Target, the bacterial enamine deaminase RidA: MEYLTSANTPAHLPFSEAVRVGHTVYLSGQIGLIPGTSELANDNFDQEARQVMSNIKTTLETHRMSMADLVKCTVMLTDIKEFGRFNQVYKSFFQAPFPARSAFVVKELALGAQVEVECIAALSQ

Starting nanobody, numbered sequentially along the chain: QVQLVESGGGLVQAEGSLRLSCLVSGDIPSNGYLGWYRQAPGKQREFVARIVGGGSTYYADSVRGRFTISKDNSKKTLYLQMGSLQPEDTAVYYCRLRHSDSYWGQGTQVTVSS

In silico complex, binder last:
């Protein structure tokens, strides 16, 4: 069992960036924080959604994985009306086949984020 | 269409207080986020405070403990109560409504003299 960290995960927060258990990697959820800051990339919803997906991609690459290793993602939105816009951004980060997915609306996300995505990766072998 | 109009700016002495208002008109999304940003001359616009649909508030570190954001839904008005003002708080203050896109007010000048 391996607890994964990087410079992008503040040491004072009570969670790991990801945890590897055998061939399965559990990633912490991501919101649209601009790397190295506590500010959301939130000029508009599309920018925030892209930042979320980019943060996931960066986390994976930091630990020698890729978006192709993802097998499950959970999508949390604060407004269902943004679901179509989110899907357009989301699909641009993948080639088929896509990970399994759940998507739903929550009352509120940390720091006033409009979207959070949590993923699980599975490694070959 | 959404319109935002700030008011309440002005000149104030250091350690003084000022209350900014932002009147929001038009069709306001129920789950939009309201906030304050500021821009000093020659600097980038920076986050000051945000209030989200559930009432939770968030502040920039530089203003935490001195500024209070609030809203009155019946008056469609966002407020920023600024206390213990310092010359470094001098800026144009902007109201922002964020949902799928951002709407900005025209800004109100706050000048803190030493």
């Amino acid at each position: 069992m391996e607890y994964l960290t990087s410079a992008n995960t503040p040491a004072h927060l009570p969670f790991s960036e990801a945890v590897r258990v055998g061939h399965t990697v559990y990633l912490s959820g991501q919101i649209g924080l601009i790397p190295g800051t506590s500010e959301l990339a939130n000029d508009n919803f599309d920018q925030e959604a892209r930042q979320v997906m980019s943060n996931i991609k960066t986390t994976l690459e930091t630990h020698r994985m890729s978006m192709a290793d993802l097998v499950k993602c959970t999508v949390m939105l604060t407004d269902i009306k943004e679901f179509g816009r989110f899907n357009q951004v989301y699909k641009s980060f993948f080639q088929a086949p896509f990970p399994a997915r759940s998507a739903f609306v929550v009352k509120e996300l940390a720091l006033g984020a409009q979207v959070e995505v949590e993923c699980i990766a599975a490694l070959s072998q | 269409q959404v319109q935002l109009v700030e008011s309440g700016g002005g000149l104030v002495q250091a350690e003084g207080s000022l209350r900014l208002s932002c009147l929001v008109s038009g069709d306001i999304p129920s789950n939009g986020y309201l906030g304050w940003y500021r821009q000093a001359p020659g600097k980038q616009r920076e986050f000051v405070a945000r209030i989200v649909g559930g009432g939770s508030t968030y502040y920039a570190d530089s203003v935490r403990g001195r500024f209070t954001i609030s809203k009155d839904n019946s008056k469609k008005t966002l407020y920023l109560q600024m206390g213990s003002l310092q010359p470094e708080d001098t800026a144009v203050y902007y109201c922002r409504l964020r949902h799928s896109d951002s709407y900005w007010g025209q800004g109100t000048q706050v000048t803190v003299s030493s």

Nothing here comes from measurement: every structure and every effect on binding is a prediction.

## Variant 1

R50K and V52L alter the binder's CDR2, and S100G its CDR3. The starting design has no reliable docking position, so the old residues have no contacts to assign. How does the variant compare?

Result: It is predicted to bind more tightly and becomes the running best. K50 rests against the target's L111 and hydrogen-bonds to its backbone, while L52 lies against the target's E108 and G112. The backbone of G100 hydrogen-bonds to the target's F45 backbone and to Q114. Both loops now have footholds, though no single substitution can be credited.

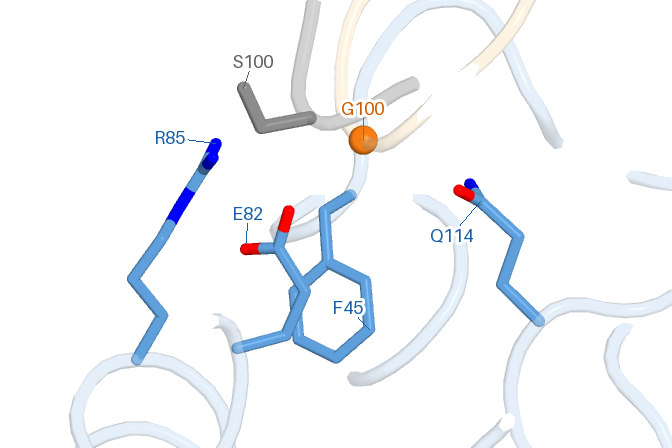
S100G near the target's F45, E82, R85 and Q114, with the old side chain gray, the new one orange and target residues blue. Here and below, any dashes link polar atoms that lie close in one sampled model; the text follows the consensus of the predictions, so the two can differ.

## Variant 2

K50R replaces the lysine that holds the target's L111. D101E lengthens the CDR3 aspartate that forms a salt bridge with the target's R85. What happens when both charges are kept but the shapes change?

Result: A large predicted loss, and the running best stands. The binder no longer docks reliably. Side-chain geometry probably matters as well as charge at one or both positions.

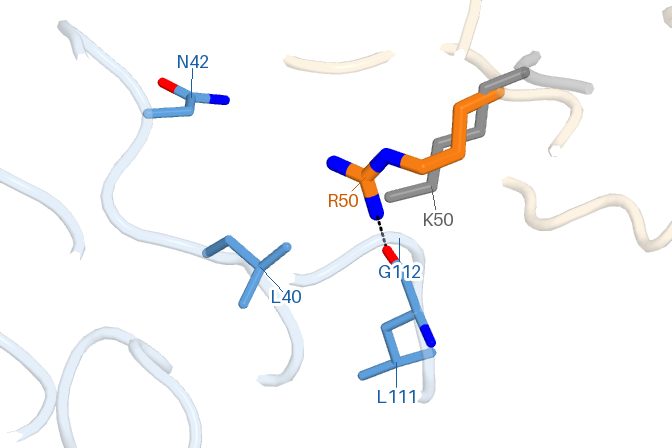
K50R with the target's L40, N42, L111 and G112.

## Variant 3

N31Q, in CDR1, changes a residue that hydrogen-bonds to the target's T78 backbone. G100H replaces the glycine bonded to the target's F45 and Q114, and S102Y a serine that grazes its N42 and D43. How do three larger side chains fare?

Result: The variant is predicted to bind much more weakly and is dropped. Its placement on the target is uncertain. Crowding is plausible, but could arise at any of the three sites.

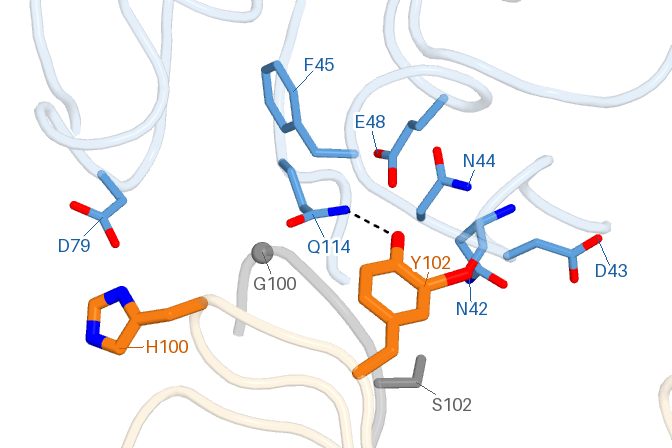
S102Y and G100H with the target's N42, D43, N44, F45, E48, D79 and Q114.

## Variant 4

Y58G removes a CDR2 tyrosine that leans on the target's L111 and hydrogen-bonds to its backbone. H99F replaces a histidine that touches and hydrogen-bonds to the target's D79. G100D puts an acid at the glycine beside the target's F45. What is the combined effect?

Result: The set is predicted to be very harmful and is discarded, with no dependable docking. Neither the glycine nor the phenylalanine side chain can supply the old hydrogen bonds, and D100 may be repelled by nearby target acids. Their shares cannot be separated.

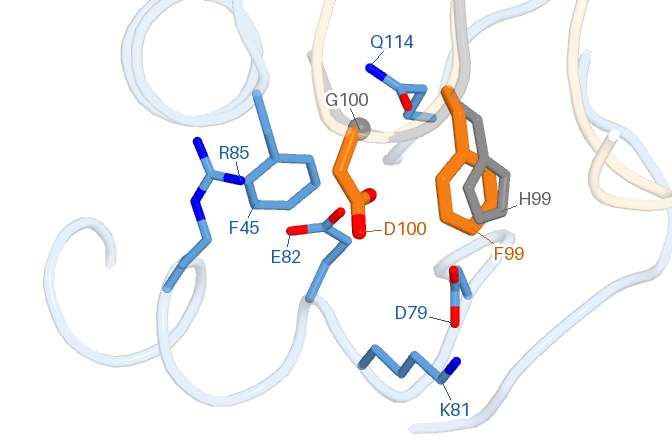
G100D and H99F, laid onto the earlier design's pose, with the target's F45, D79, K81, E82, R85 and Q114.

## Variant 5

G100K is made alone. The glycine reaches the target's F45 and Q114 through its backbone, which lysine also has. Does the side chain matter?

Result: G100K is a predicted loss, so glycine stays. The model cannot place this variant with confidence. A long, charged side chain probably hinders the close approach that the backbone bonds need.

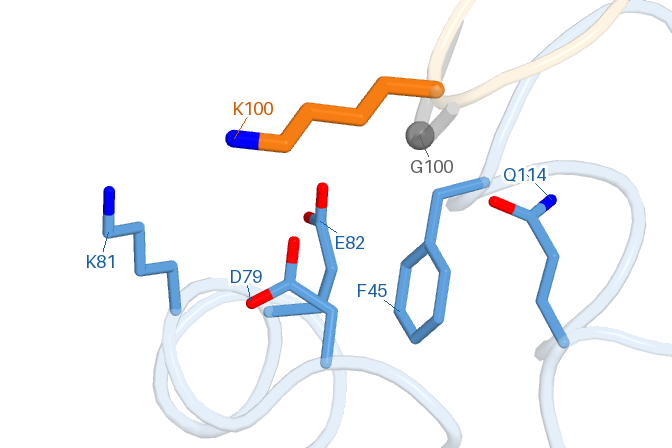
G100K with the target's F45, D79, K81, E82 and Q114.

## Variant 6

Y58L trades the tyrosine that covers the target's L111 and bonds to its backbone for a purely nonpolar residue. How does leucine do against leucine?

Result: Binding is predicted to be weaker, and Y58 is kept. No clear binding arrangement emerges. Leucine lacks both the broad ring and the hydroxyl, so a nonpolar side chain alone seems insufficient.

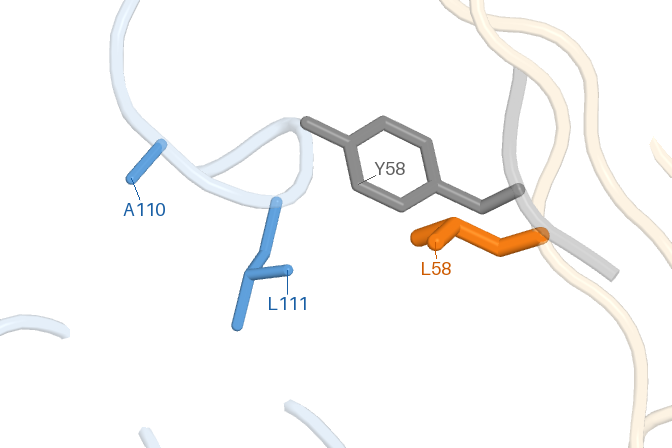
Y58L with the target's A110 and L111.

## Variant 7

N31S shortens the residue bonded to the target's T78 backbone. G100S restores the original serine where glycine meets the target's F45 and Q114. What do two serines do?

Result: The pair is predicted to be harmless but no improvement, and is not adopted. S31 only brushes T78. S100 keeps the backbone bond to F45, loses the one to Q114 and gains a hydrogen bond to the target's E82. Position 100 apparently has room for a small side chain, though opposing effects could be cancelling.

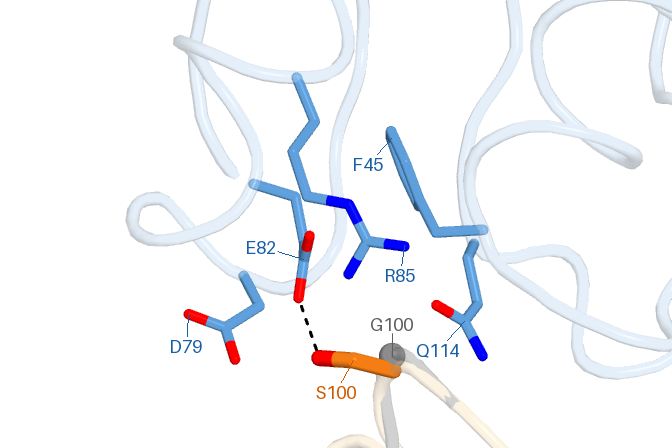
G100S with the target's F45, D79, E82, R85 and Q114.

## Variant 8

R96K changes a CDR3 arginine that hydrogen-bonds to both the side chain and the backbone of the target's N42. How does lysine compare?

Result: Predicted binding is about the same, and R96 remains. K96 hardly reaches N42, but the binder's S102 picks up a hydrogen bond to that residue's backbone, which may compensate.

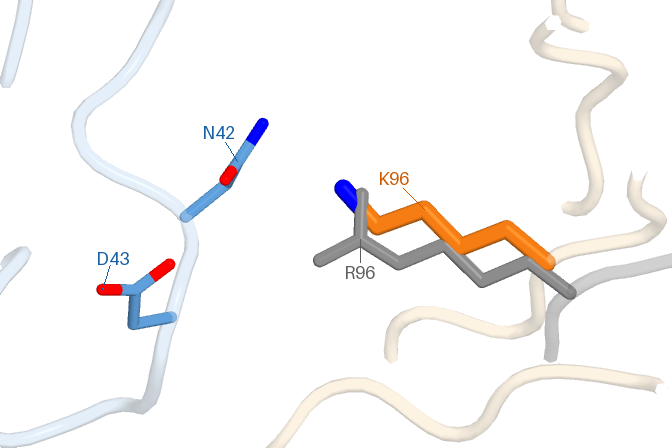
R96K with the target's N42 and D43.

## Variant 9

R98K and H99R sit side by side in CDR3. R98 forms a salt bridge with the target's E48, hydrogen-bonds to its N42 and the N42 and N44 backbones, and rests on N42 and Q114. H99 touches and bonds to the target's D79. What follows from changing both?

Result: A predicted gain makes this the running best. K98 keeps the salt bridge and the contact with N42, and now hydrogen-bonds to Q114 rather than N42 and N44. R99 only skims the target's D79, E82 and Q114. The binder's N31 takes over contact and hydrogen bonding with D79, and its S102 bonds to the target's D43 backbone. The benefit may lie in this wider rearrangement.

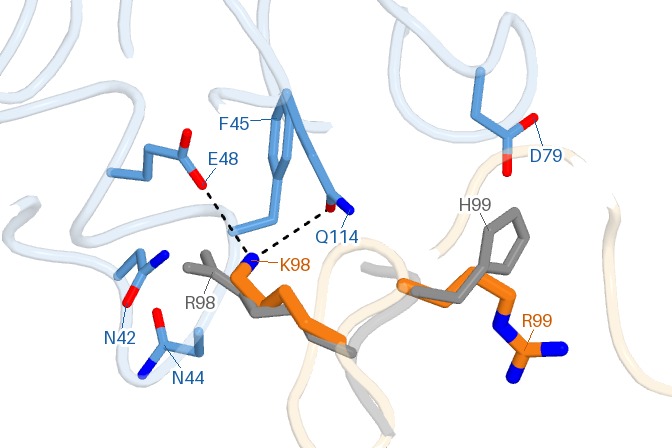
R98K and H99R with the target's N42, N44, F45, E48, D79 and Q114.

## Variant 10

L52F puts a ring where leucine lies against the target's E108 and G112. S102N enlarges the serine bonded to the target's D43 backbone. What does the added bulk do?

Result: The pair is predicted to weaken binding greatly and is set aside. The docking becomes uncertain. Both old residues sit close to target loops, so either replacement may be too large.

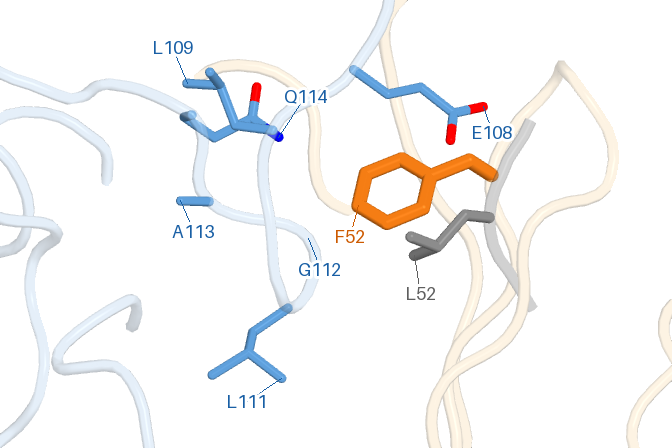
L52F with the target's E108, L109, L111, G112, A113 and Q114.

## Variant 11

K98M removes the charge paired with the target's E48, at a residue also touching N42 and Q114. G100K replaces the glycine bonded to the target's F45 and Q114. D101G strips the aspartate that binds the target's R85 and F45 backbone. How does this CDR3 perform?

Result: The predicted loss is large, no reliable placement is found, and the running best holds. G100K is already predicted to be harmful alone, and losing the R85 salt bridge may add to that. Little can be concluded about K98M.

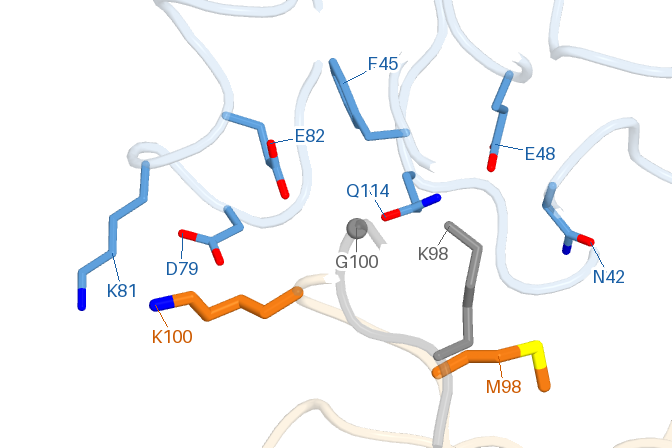
G100K and K98M with the target's N42, F45, E48, D79, K81, E82 and Q114.

## Variant 12

R99K replaces an arginine in only glancing contact with the target's D79, E82 and Q114. Does the choice of basic residue matter?

Result: The substitution is predicted to be neutral, so R99 stays. K99 does form a salt bridge with D79. Such pairs can yield little, perhaps here because both charges must give up water to meet.

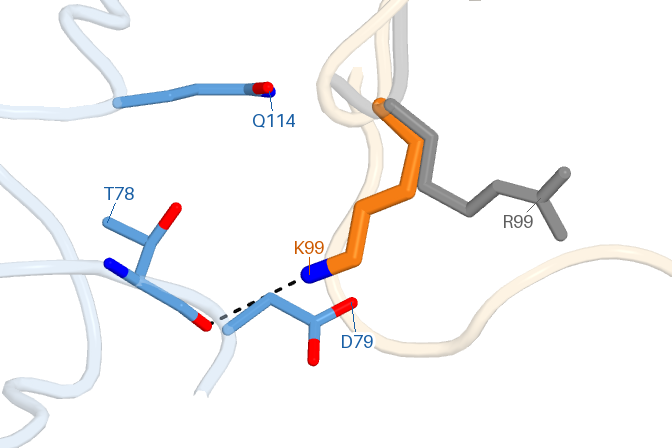
R99K with the target's T78, D79 and Q114.

## Variant 13

K98V puts a short, branched, nonpolar residue in CDR3. The lysine forms a salt bridge with the target's E48, lies against its N42 and hydrogen-bonds to its Q114. How does the exchange turn out?

Result: The variant is predicted to bind much more tightly and becomes the running best. V98 makes only light contact with N42 and Q114, so its own contacts do not explain the gain. Elsewhere, the binder's K50 settles against the target's L111, D101 against N44, and S102 against D43, though S102 loses its hydrogen bond there. Valine may steady the loop or let its neighbors sit closer.

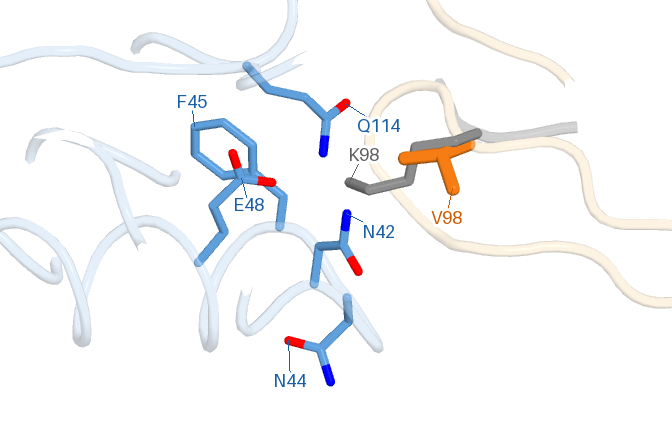
K98V with the target's N42, N44, F45, E48 and Q114.

## Variant 14

L52S replaces the leucine now nestled against the target's E108, L111 and G112. G100S again puts serine at the glycine bonded to the target's F45 and Q114. What do these small polar residues bring?

Result: They are predicted to be very harmful together and are not kept. Yet S52 hydrogen-bonds to E108, and S100 retains its backbone bonds while adding hydrogen bonds to the target's E82 and R85. Since variant 7 tolerates S100, the lost leucine packing is the likelier cause, although L52S is not tested alone.

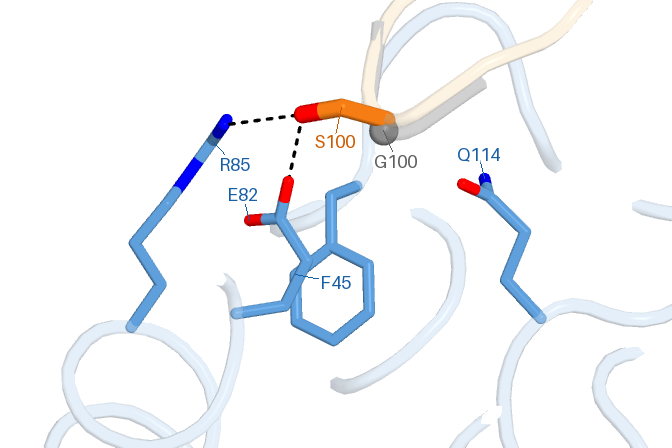
G100S with the target's F45, E82, R85 and Q114.

## Variant 15

R96S shortens the arginine bonded to the target's N42. D101Y replaces the aspartate that pairs with the target's R85, bonds to the F45 backbone and touches N44. What is the effect of removing both charges?

Result: Predicted binding is much weaker, with no trustworthy docking, and the running best is unchanged. R96K gives up the N42 bonds at no evident cost, so suspicion falls more on D101Y, without proof.

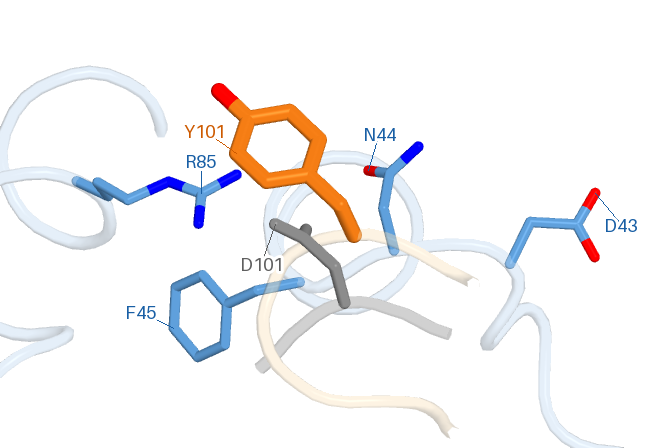
D101Y with the target's D43, N44, F45 and R85.

## Variant 16

K50S shortens the lysine that lies along the target's L111 and hydrogen-bonds to its backbone. How does serine serve here?

Result: This is a large predicted loss, and K50 is retained. S50 makes no lasting contact with the target. The binder's Y33 also loses its hydrogen bond to the target's N42, although V98 moves against Q114. Serine is probably too short to reach L111.

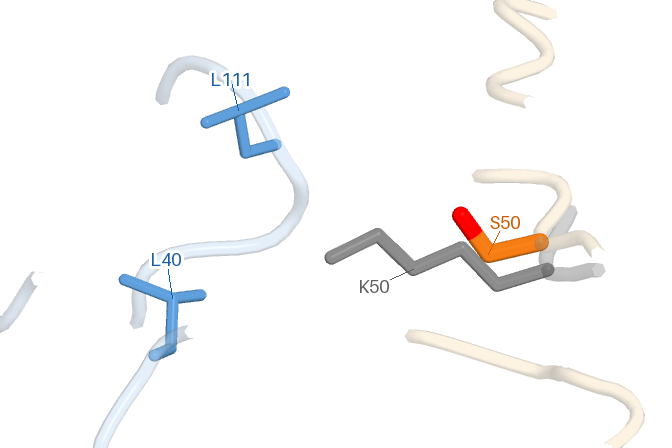
K50S with the target's L40 and L111.

## The final design

The best design overall is variant 13, which carries R50K, V52L, R98V, H99R and S100G. It docks with confidence and is predicted to bind much more tightly than the start.

Final sequence: QVQLVESGGGLVQAEGSLRLSCLVSGDIPSNGYLGWYRQAPGKQREFVAKILGGGSTYYADSVRGRFTISKDNSKKTLYLQMGSLQPEDTAVYYCRLVRGDSYWGQGTQVTVSS

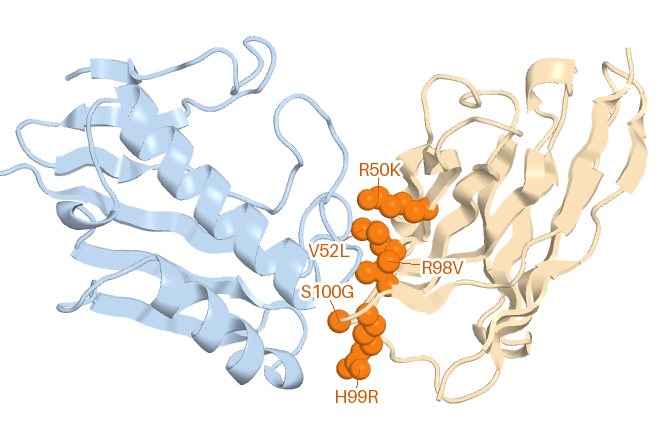
The final complex, with the target pale blue, the binder pale orange and side chains that differ from the start as orange spheres.

## What this target wants

At the target's E108–G112 loop, the predictions favor packing combined with hydrogen bonds to the backbone. The binder's K50 and Y58 provide both at L111, and L52 adds a medium-sized nonpolar side chain. The backbone of the binder's G54 bonds to E108, while its Y33 covers G112 and bonds to the target's N42.

Around the target's N42–F45 stretch and R85, they favor a compact CDR3: valine at 98, glycine at 100 (serine can be tolerated), aspartate at 101 for the salt bridge, and a small residue at 102. Arginine and lysine serve about equally at 96 and 99.

The clearest substitutions to avoid are serine at 50, leucine at 58 and lysine at 100. Arginine at 50, serine or phenylalanine at 52, replacements for D101 and larger residues at 102 are suspect, but appear only in combinations. Extra hydrogen bonds and salt bridges do not reliably improve predicted binding, and close fit appears to matter more.